Researcher: The target is a DUF1398 domain-containing protein from Streptomyces: MRQAGVTRCRMAVPANAFLYLTEHGDVVVQGEPLVTGFALAPQFDEAALIAALRADQAGETTFPEFVRGCWDAGIVWYDVDTAARTCTYYGAGGDSYTENYPTVTLP

The starting antibody Fv, numbered sequentially along each chain, is: VH: EVQLVQSGAEVKKPGESLKISCKGSGYTFTDYRIGWVRQMPGKGLEWMGIIILEYDAIRYSPSFQGQVTISADKSITTAYLQWSSLKASDTAMYYCARESDGGSEVPSLLWGQGTLVTVSS VL: DIVMTQTPLSSPVTLGQPASISCRSSQSLKSRYGLILLSWLQQRPGQPPRLLIYEVSNRASGVPDRFSGSGAGTDFTLKISRVEAEDVGVYYCMQSTNGSHTFGGGTKVEIK

Predicted structure:
């Protein structure tokens, strides 16, 4: 993403859609939607989100399972900031949680 | 410098136990993960599983769950692959590879030289 | 489980001519960070695997620019623009989602 000029992307959880903010313009890539039609997001549940994050980093979930876990924790979208190396997860009511993901030293 | 060095070749009989090693050096061992790959004679690569050192978590490929044990000793920067009872079908080359966390960096950049395990009557 | 389907199984190539290897995944290889976790490995005879390409199109350090990777969705391609004698070996695509790997079945590149 940084190599393609992407500095940030946003993932719309129920739509399963990534918006990439690139130096050449914005790009949308959509997979199979989690939700079609109308659905109310569950209440934001930080503990459930943290559990989903840990499970995903431990290799226990696929990406579709991670997306479901986010939705079930009340996450509506998340932002990836490649410069800050942060990923911020947002609920519908304005709650959020930020993870800092580790930098691997390049060889 | 930065390397993974595996233990030497093994010749075993069916039913014997075995523990082979993969020692990482020249880097901060716990910043990475160690994966294991089997290659049967004349065949392709098969992912066996991974140890995720920062969380002390182990994930096995379904085909290898219950067949092997992956472990590590952080104090000597060494990962292990272990069988309690070898079968002839375990005859293969076994590689370790250094992995980054779940999708942020260059995967499998560093490989061990391989350990040949031969299991025969 | 993610299935990686690789074609062809064998690619005999005249020295100096191009080679093209295809890989298809059974599902998206996107990480939660929006990266596509598809890599290509080379295994020369008698040697361990070597990383050639990561994140679809990025060459690993020391890999010649005659190797290039591309892809969209779940379809990926490795190209060798001019095959050299040292390129003989087996090539694997590899997915790396969520700390798990799956390999394609391999494509043997050989000089005919």
């Amino acid at each position: 993403m940084r190599q393609a000029g992407v500095t940030r992307c946003r993932m719309a959880v129920p739509a399963n859609a990534f918006l990439y903010l690139t130096e050449h313009g914005d790009v949308v890539v959509q997979g199979e939607p989690l939700v079609t039609g109308f659905a109310l997001a569950p209440q934001f549940d930080e503990a459930a989100l943290i559990a989903a994050l840990r499970a995903d980093q431990a290799g226990e979930t696929t990406f579709p399972e991670f997306v479901r876990g986010c939705w079930d924790a009340g996450i509506v979208w998340y932002d990836v900031d490649t410069a800050a190396r942060t990923c911020t997860y947002y609920g519908a009511g304005g709650d959020s949680y930020t993870e800092n993901y580790p930098t691997v030293t390049l060889p | 410098e930065v390397q993974l060095v595996q233990s030497g070749a093994e010749v075993k009989k069916p039913g014997e136990s075995l523990k082979i090693s993969c020692k990482g050096s020249g880097y901060t061992f716990t910043d990475y993960r160690i994966g294991w790959v089997r290659q049967m004679p004349g065949k392709g690569l098969e992912w066996m599983g991974i140890i995720i050192l920062e969380y002390d978590a182990i994930r096995y490929s379904p085909s290898f769950q219950g067949q092997v044990t992956i472990s590590a000793d952080k104090s000597i920067t060494t990962a292990y692959l272990q069988w309690s009872s070898l079968k002839a079908s375990d005859t293969a080359m076994y590689y370790c590879a250094r992995e980054s966390d779940g999708g942020s960096e260059v995967p499998s950049l560093l490989w061990g030289q391989g350990t040949l395990v031969t299991v025969s009557s | 489980d993610i299935v990686m389907t690789q074609t062809p199984l064998s690619s005999p190539v005249t020295l100096g001519q191009p080679a093209s290897i295809s890989c298809r995944s059974s599902q998206s290889l996107k990480s939660r960070y929006g990266l596509i976790l598809l890599s290509w490995l080379q295994q020369r005879p008698g040697q361990p695997p070597r990383l050639l390409i990561y994140e679809v199109s990025n060459r690993a350090s020391g890999v010649p620019d005659r190797f290039s990777g591309s892809g969209a969705g779940t379809d990926f391609t490795l190209k060798i623009s001019r095959v050299e004698a040292e390129d003989v070996g087996v090539y694997y695509c590899m997915q790396s989602t969520n700390g798990s790997h799956t390999f394609g079945g391999g494509t043997k590149v050989e000089i005919k």

Modeller: All structures and outcomes here are model predictions, with no experimental check.

Researcher: What does VH Asp101→Trp do?

Modeller: It scores far below the starting design, which remains the baseline. VH Asp101, in CDR-H3, only grazes target Pro102, and with tryptophan the antibody cannot be placed reliably. The large ring may not fit there.

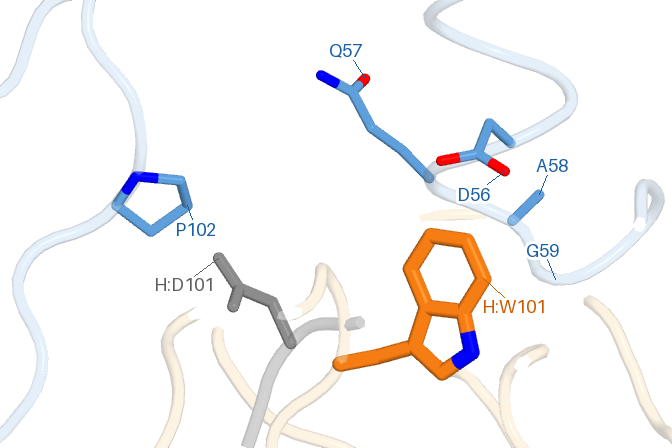
VH Asp101→Trp near target Gln57 and Pro102, with the old side chain gray, the new one orange and target residues blue. Only one of the repeated predictions is pictured each time, with dashes for its possible hydrogen bonds; only those that persist from model to model count as bonds in the text.

Researcher: And VL Arg32→Ile with VL Asn98→Arg?

Modeller: That mutant is expected to be a weaker binder. VL Arg32, in CDR-L1, forms salt bridges with target Asp56 and Glu99 and lies against Phe63 and Phe66. VL Asn98, in CDR-L3, hydrogen-bonds to the backbone of target Thr61. Isoleucine cannot supply the charge, but the mutant's pose is uncertain and either substitution could be responsible.

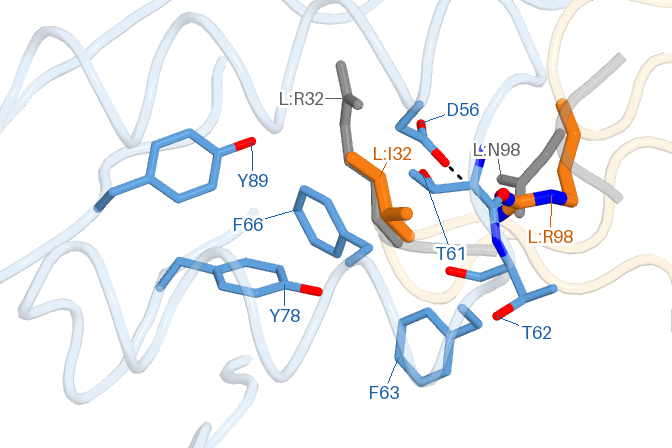
VL Arg32→Ile and VL Asn98→Arg, with target Asp56, Thr61 and Phe63.

Researcher: What about VL Gly34→Glu and VL Asn58→Gln?

Modeller: They are predicted to destabilize the complex greatly. The VL Gly34 backbone hydrogen-bonds to target Tyr20, and VL Asn58, in CDR-L2, to target Gln3. No dependable pose shows what becomes of either bond.

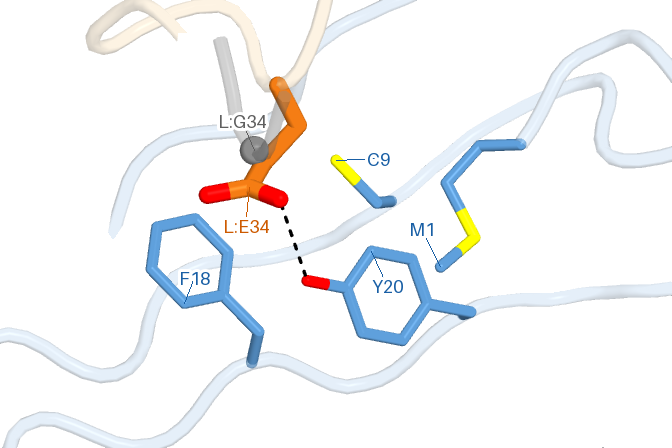
VL Gly34→Glu beside target Phe18 and Tyr20.

Researcher: How do VL Lys30→Leu and VL Arg32→Tyr fare?

Modeller: The pair scores below the baseline. VL Lys30 rests against target Phe18, which leucine could plausibly do too, whereas tyrosine cannot replace the arginine's salt bridges. That makes VL position 32 the likelier cause, though the new contacts are unresolved.

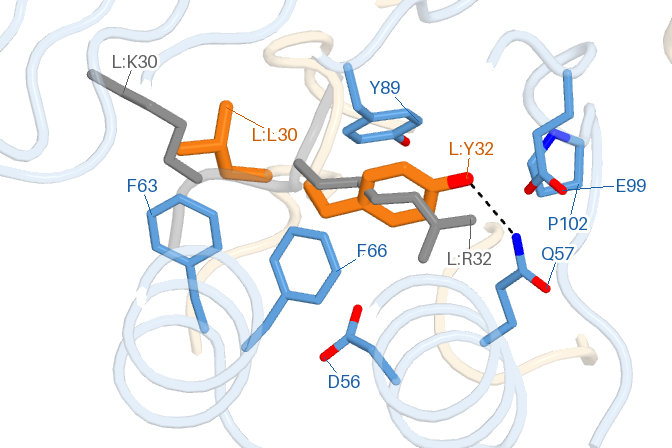
VL Lys30→Leu and VL Arg32→Tyr, with target Asp56, Phe63 and Glu99.

Researcher: And VL Ser31→Gln with VL Tyr33→Trp?

Modeller: This is computed to be very unfavorable. VL Ser31 skims target Phe18 and Phe63, while VL Tyr33 sits against target Val80, Cys87 and Tyr101. Both replacements are larger, so crowding may be why no clear pose emerges.

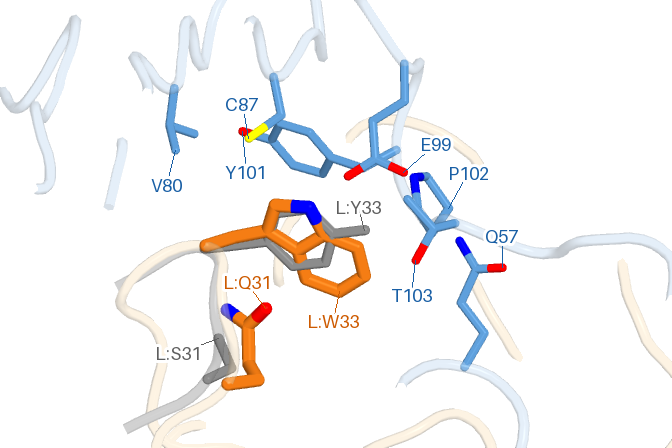
VL Ser31→Gln and VL Tyr33→Trp, with target Val80, Cys87 and Tyr101.

Researcher: What does VL Gly34→Glu do alone?

Modeller: It scores far below the baseline, so it needs no second substitution to do harm. The model again cannot settle the complex. Glycine probably lets the backbone approach target Tyr20 where a charged side chain is hard to accommodate.

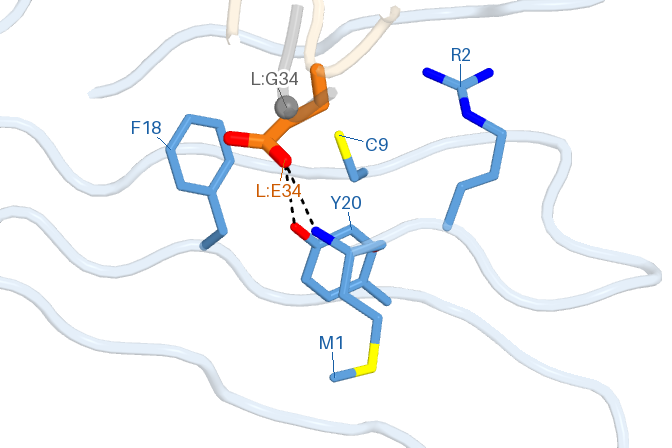
VL Gly34→Glu among target Met1, Cys9, Phe18 and Tyr20.

Researcher: What about VH Tyr32→Ser with VL Arg32→Tyr?

Modeller: A weaker binder is expected. VH Tyr32, in CDR-H1, has only marginal contact with target Thr105, so losing the VL arginine's salt bridges seems the likelier cost. The placement is too uncertain to confirm that.

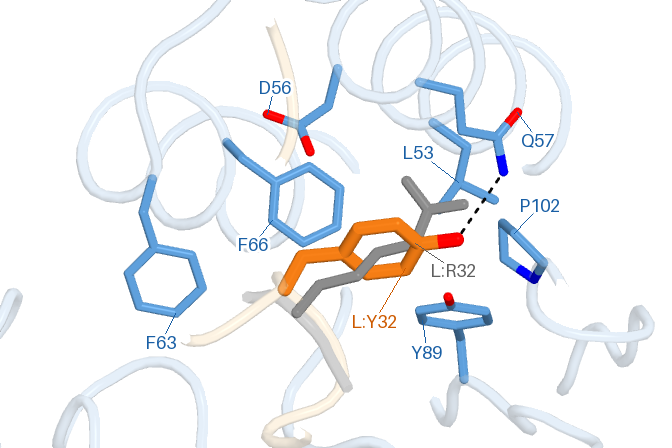
VL Arg32→Tyr near target Leu53, Asp56, Phe63 and Phe66.

Researcher: How about VH Asp101→Pro and VH Ser104→Ala?

Modeller: They are predicted to stabilize the complex, and both enter the baseline. The proline lies against target Val104, and the alanine's backbone hydrogen-bonds to target Arg2, where serine had no lasting contact. The backbones of VH Gly103 and VH Glu105 gain bonds to target Arg85 and Arg2, respectively, and VH Tyr55 meets target Ala58. This suggests a better-fitting CDR-H3 shape, although neither substitution can take sole credit.

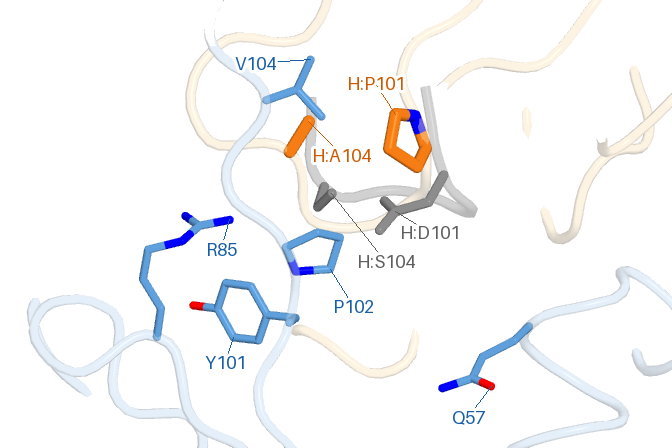
VH Asp101→Pro and VH Ser104→Ala, with target Arg85, Pro102 and Val104.

Researcher: And VH Gly103→Phe with VL Gly34→Gln?

Modeller: That mutant falls far below the new baseline. Both glycines bond through their backbones, the VH one to target Arg85 and the VL one to target Tyr20. Side chains may obstruct these close approaches, but there is no trustworthy pose to inspect.

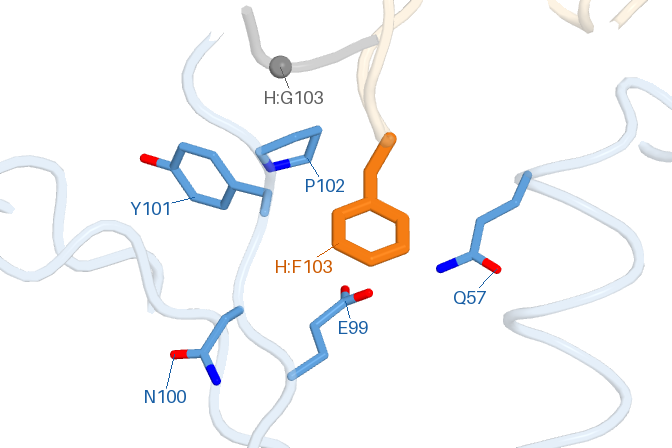
VH Gly103→Phe overlaid on the baseline pose, near target Glu99, Tyr101 and Pro102.

Researcher: What do VH Ala104→Glu and VL Ser31→Trp do?

Modeller: Together they are computed to be strongly unfavorable, leaving the binding geometry undefined. Glutamate might disturb the loop whose backbone meets target Arg2, or tryptophan might crowd target Phe18 and Phe63.

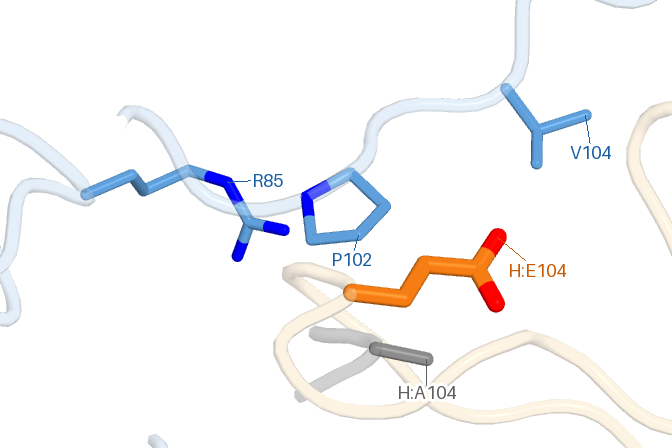
VH Ala104→Glu with target Arg85, Pro102 and Val104.

Researcher: What about VL Tyr33→Leu?

Modeller: It scores far above the baseline and is carried forward. The tyrosine at this stage lies against target Tyr101, and leucine does the same, so the contacts do not explain the gain. A smaller hydrophobic side chain may simply fit more comfortably, consistent with the poor result of the mutant carrying tryptophan here.

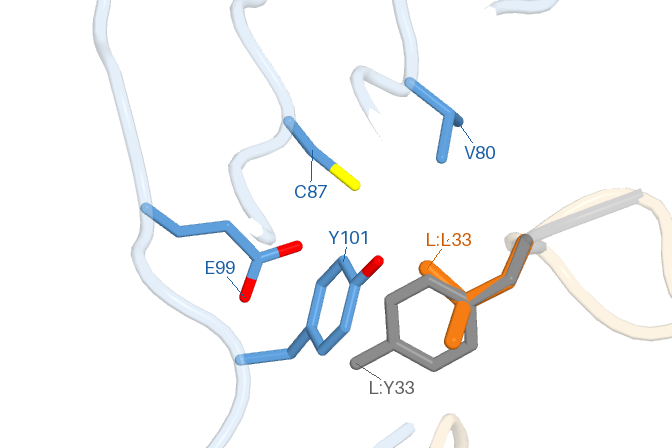
VL Tyr33→Leu beside target Val80, Cys87 and Tyr101.

Researcher: And VL Arg32→Val?

Modeller: It is expected to be a much weaker binder. Here the arginine's role is isolated, and without it the model finds no convincing arrangement. Short, neutral valine cannot pair with target Asp56 and Glu99, and probably cannot span target Leu53, Phe63 and Phe66 as the long arginine does.

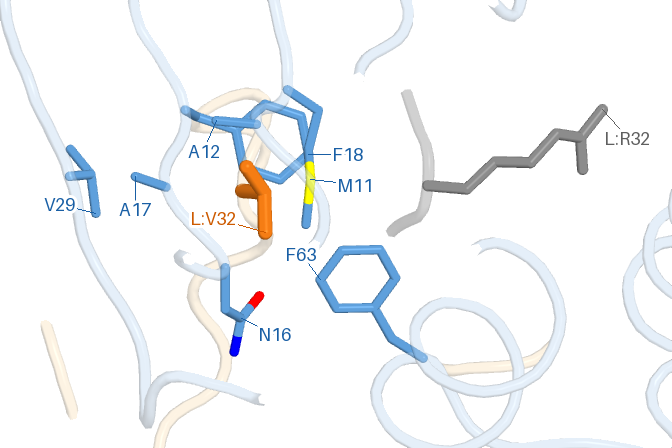
VL Arg32→Val overlaid on the baseline pose, with target Phe18, Val29 and Phe63.

Researcher: How does VL Asn58→Gln fare alone?

Modeller: It scores below the baseline. The asparagine now only brushes target Arg2 and Gln3, while the longer glutamine settles against Gln3. That closer contact brings no benefit and leaves the decline unexplained.

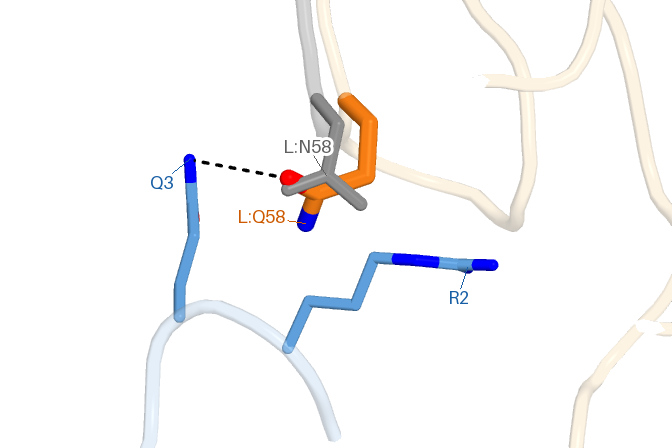
VL Asn58→Gln beside target Arg2 and Gln3.

Researcher: What about VH Thr28→Ala with VL Gly34→Tyr?

Modeller: They are predicted to destabilize the complex substantially. VH position 28 makes no steady contact either way. The tyrosine reaches target Phe18, Tyr20 and Phe63, but the backbone bond to Tyr20 disappears. Although VL Arg32 gains a hydrogen bond to target Tyr89, VL Lys30 loses target Phe18 and VH Pro107 loses target Arg2. Aromatic packing apparently cannot make up for glycine's close fit.

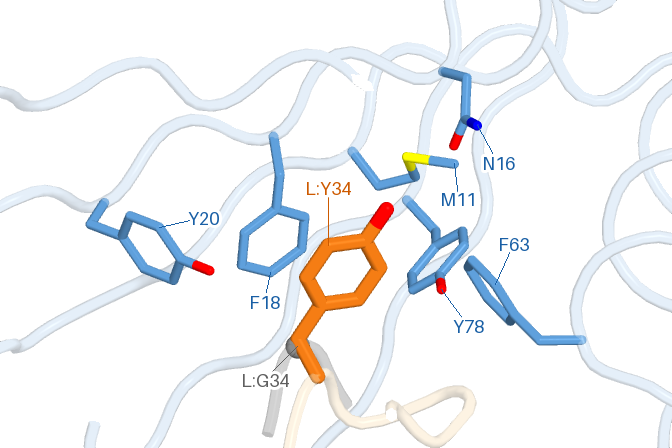
VL Gly34→Tyr among target Phe18, Tyr20 and Phe63.

Researcher: And VH Tyr55→Phe?

Modeller: That is computed to be highly unfavorable. This CDR-H2 ring keeps its contact with target Gln57 and adds Ala58. Elsewhere, however, VH Pro101 leaves target Val104, and VL Arg32 loses target Phe63 and its salt bridge to Glu99. The hydroxyl, which bonds to target Gln57 in the starting design, may help orient the antibody, though that bond is absent from the current baseline.

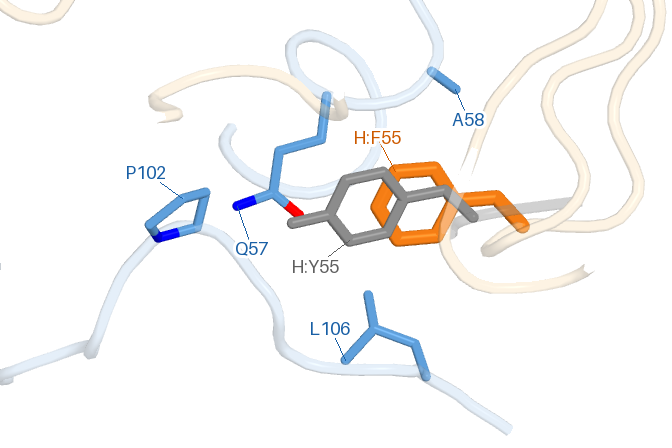
VH Tyr55→Phe near target Gln57 and Ala58.

Researcher: What do VH Gly102→Pro and VL Ser31→Asn do?

Modeller: The mutant scores above the baseline and replaces it. Contacts stay faint at both sites, VH 102 with target Pro102 and VL 31 with target Phe18 and Phe63. Meanwhile VH Asp31 gains contact with target Leu106 and framework VL Tyr54 with target Arg2, as VH Pro101 loses target Val104. Any benefit seems indirect, perhaps through loop shape.

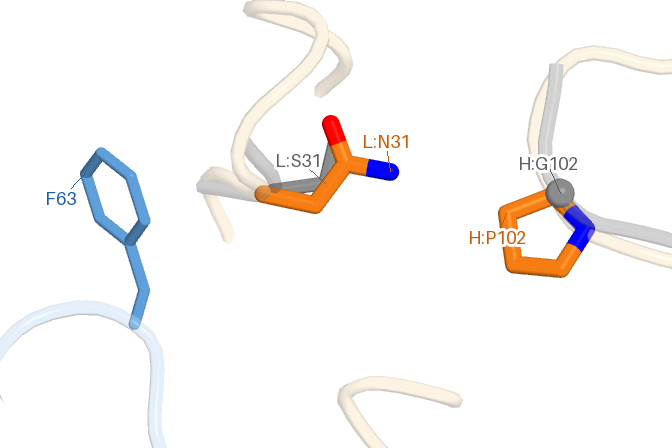
VH Gly102→Pro and VL Ser31→Asn, with target Phe63.

Researcher: How about VH Arg59→His with VL Lys30→Leu?

Modeller: This is expected to be a stronger binder, and both substitutions are kept. In CDR-H2, histidine retains arginine's hydrogen bond to the backbone of target Gly59, adds one to that of Ala58, and touches Glu60. Leucine covers target Phe63 as well as Phe18, a natural setting for a nonpolar side chain. VH Glu54 also picks up target Thr103 and Val104, while the packing of VH Tyr55 shifts from target Thr103 to Ala58. Either substitution could drive the gain.

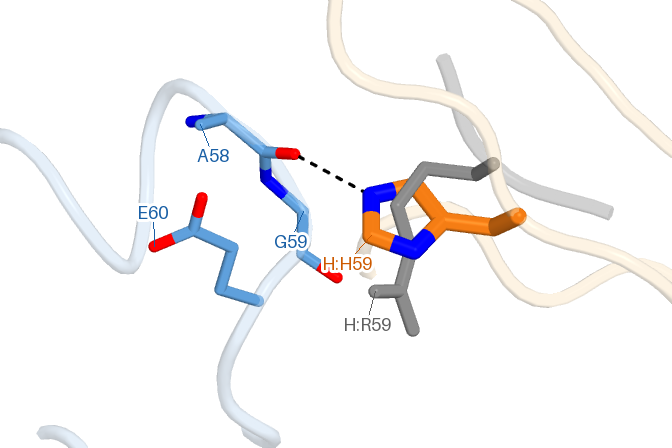
VH Arg59→His beside target Ala58, Gly59 and Glu60.

Researcher: And VL Ser57→Thr?

Modeller: It scores about level with the baseline, so serine stays. Threonine also carries a hydroxyl and preserves the side-chain hydrogen bond to target Gln3. The backbone bond to that residue goes, as does the packing of VL Asn98 against target Thr61, at no evident cost.

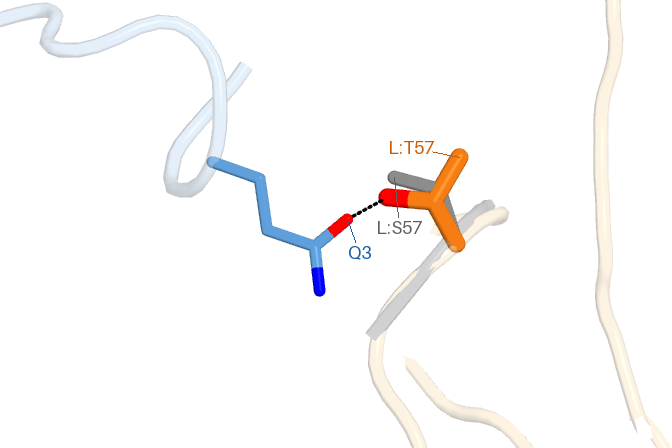
VL Ser57→Thr beside target Gln3.

Researcher: Which design ranks highest overall?

Modeller: The one combining VH Arg59→His, Asp101→Pro, Gly102→Pro and Ser104→Ala with VL Lys30→Leu, Ser31→Asn and Tyr33→Leu. It scores far above the start, and its interface is predicted with confidence. Its sequence is: VH: EVQLVQSGAEVKKPGESLKISCKGSGYTFTDYRIGWVRQMPGKGLEWMGIIILEYDAIHYSPSFQGQVTISADKSITTAYLQWSSLKASDTAMYYCARESPPGAEVPSLLWGQGTLVTVSS VL: DIVMTQTPLSSPVTLGQPASISCRSSQSLLNRLGLILLSWLQQRPGQPPRLLIYEVSNRASGVPDRFSGSGAGTDFTLKISRVEAEDVGVYYCMQSTNGSHTFGGGTKVEIK

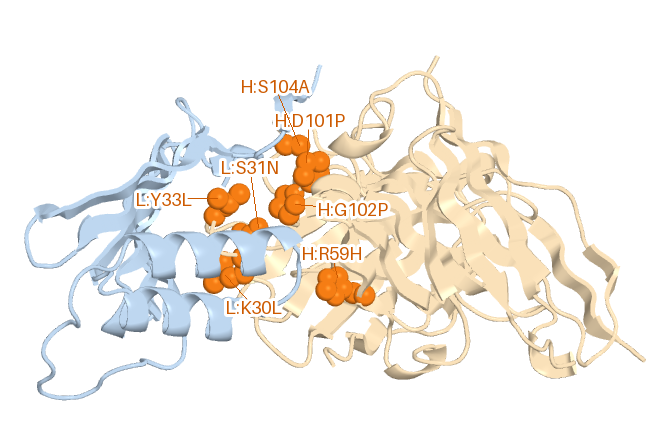
The whole complex, with the target pale blue, the antibody pale orange and side chains that differ from the start as orange spheres.

Researcher: What does this target want from a binder?

Modeller: In CDR-L1, the predictions favor arginine at VL 32, pairing with target Asp56 and Glu99 while lying along Phe63 and Phe66. They favor leucine over tyrosine at VL 33, against target Tyr101, and glycine at VL 34 for the backbone bond to target Tyr20. Leucine at VL 30 suits the target's phenylalanines, though its support comes from a paired substitution.

In VH, they favor tyrosine at 55, hydroxyl included, beside target Gln57. Paired substitutions also support histidine at VH 59 along the target backbone, and prolines at VH 101 and 102 with alanine at 104, in a loop whose backbone bonds to target Arg2 and Arg85.

They disfavor replacing VL Arg32, adding a side chain at VL 34, lengthening VL Asn58 to glutamine, and putting tryptophan at VH 101. Bulky residues at VL 31, VL 33 or VH 103, and glutamate at VH 104, are also suspect, though each appears only alongside another substitution.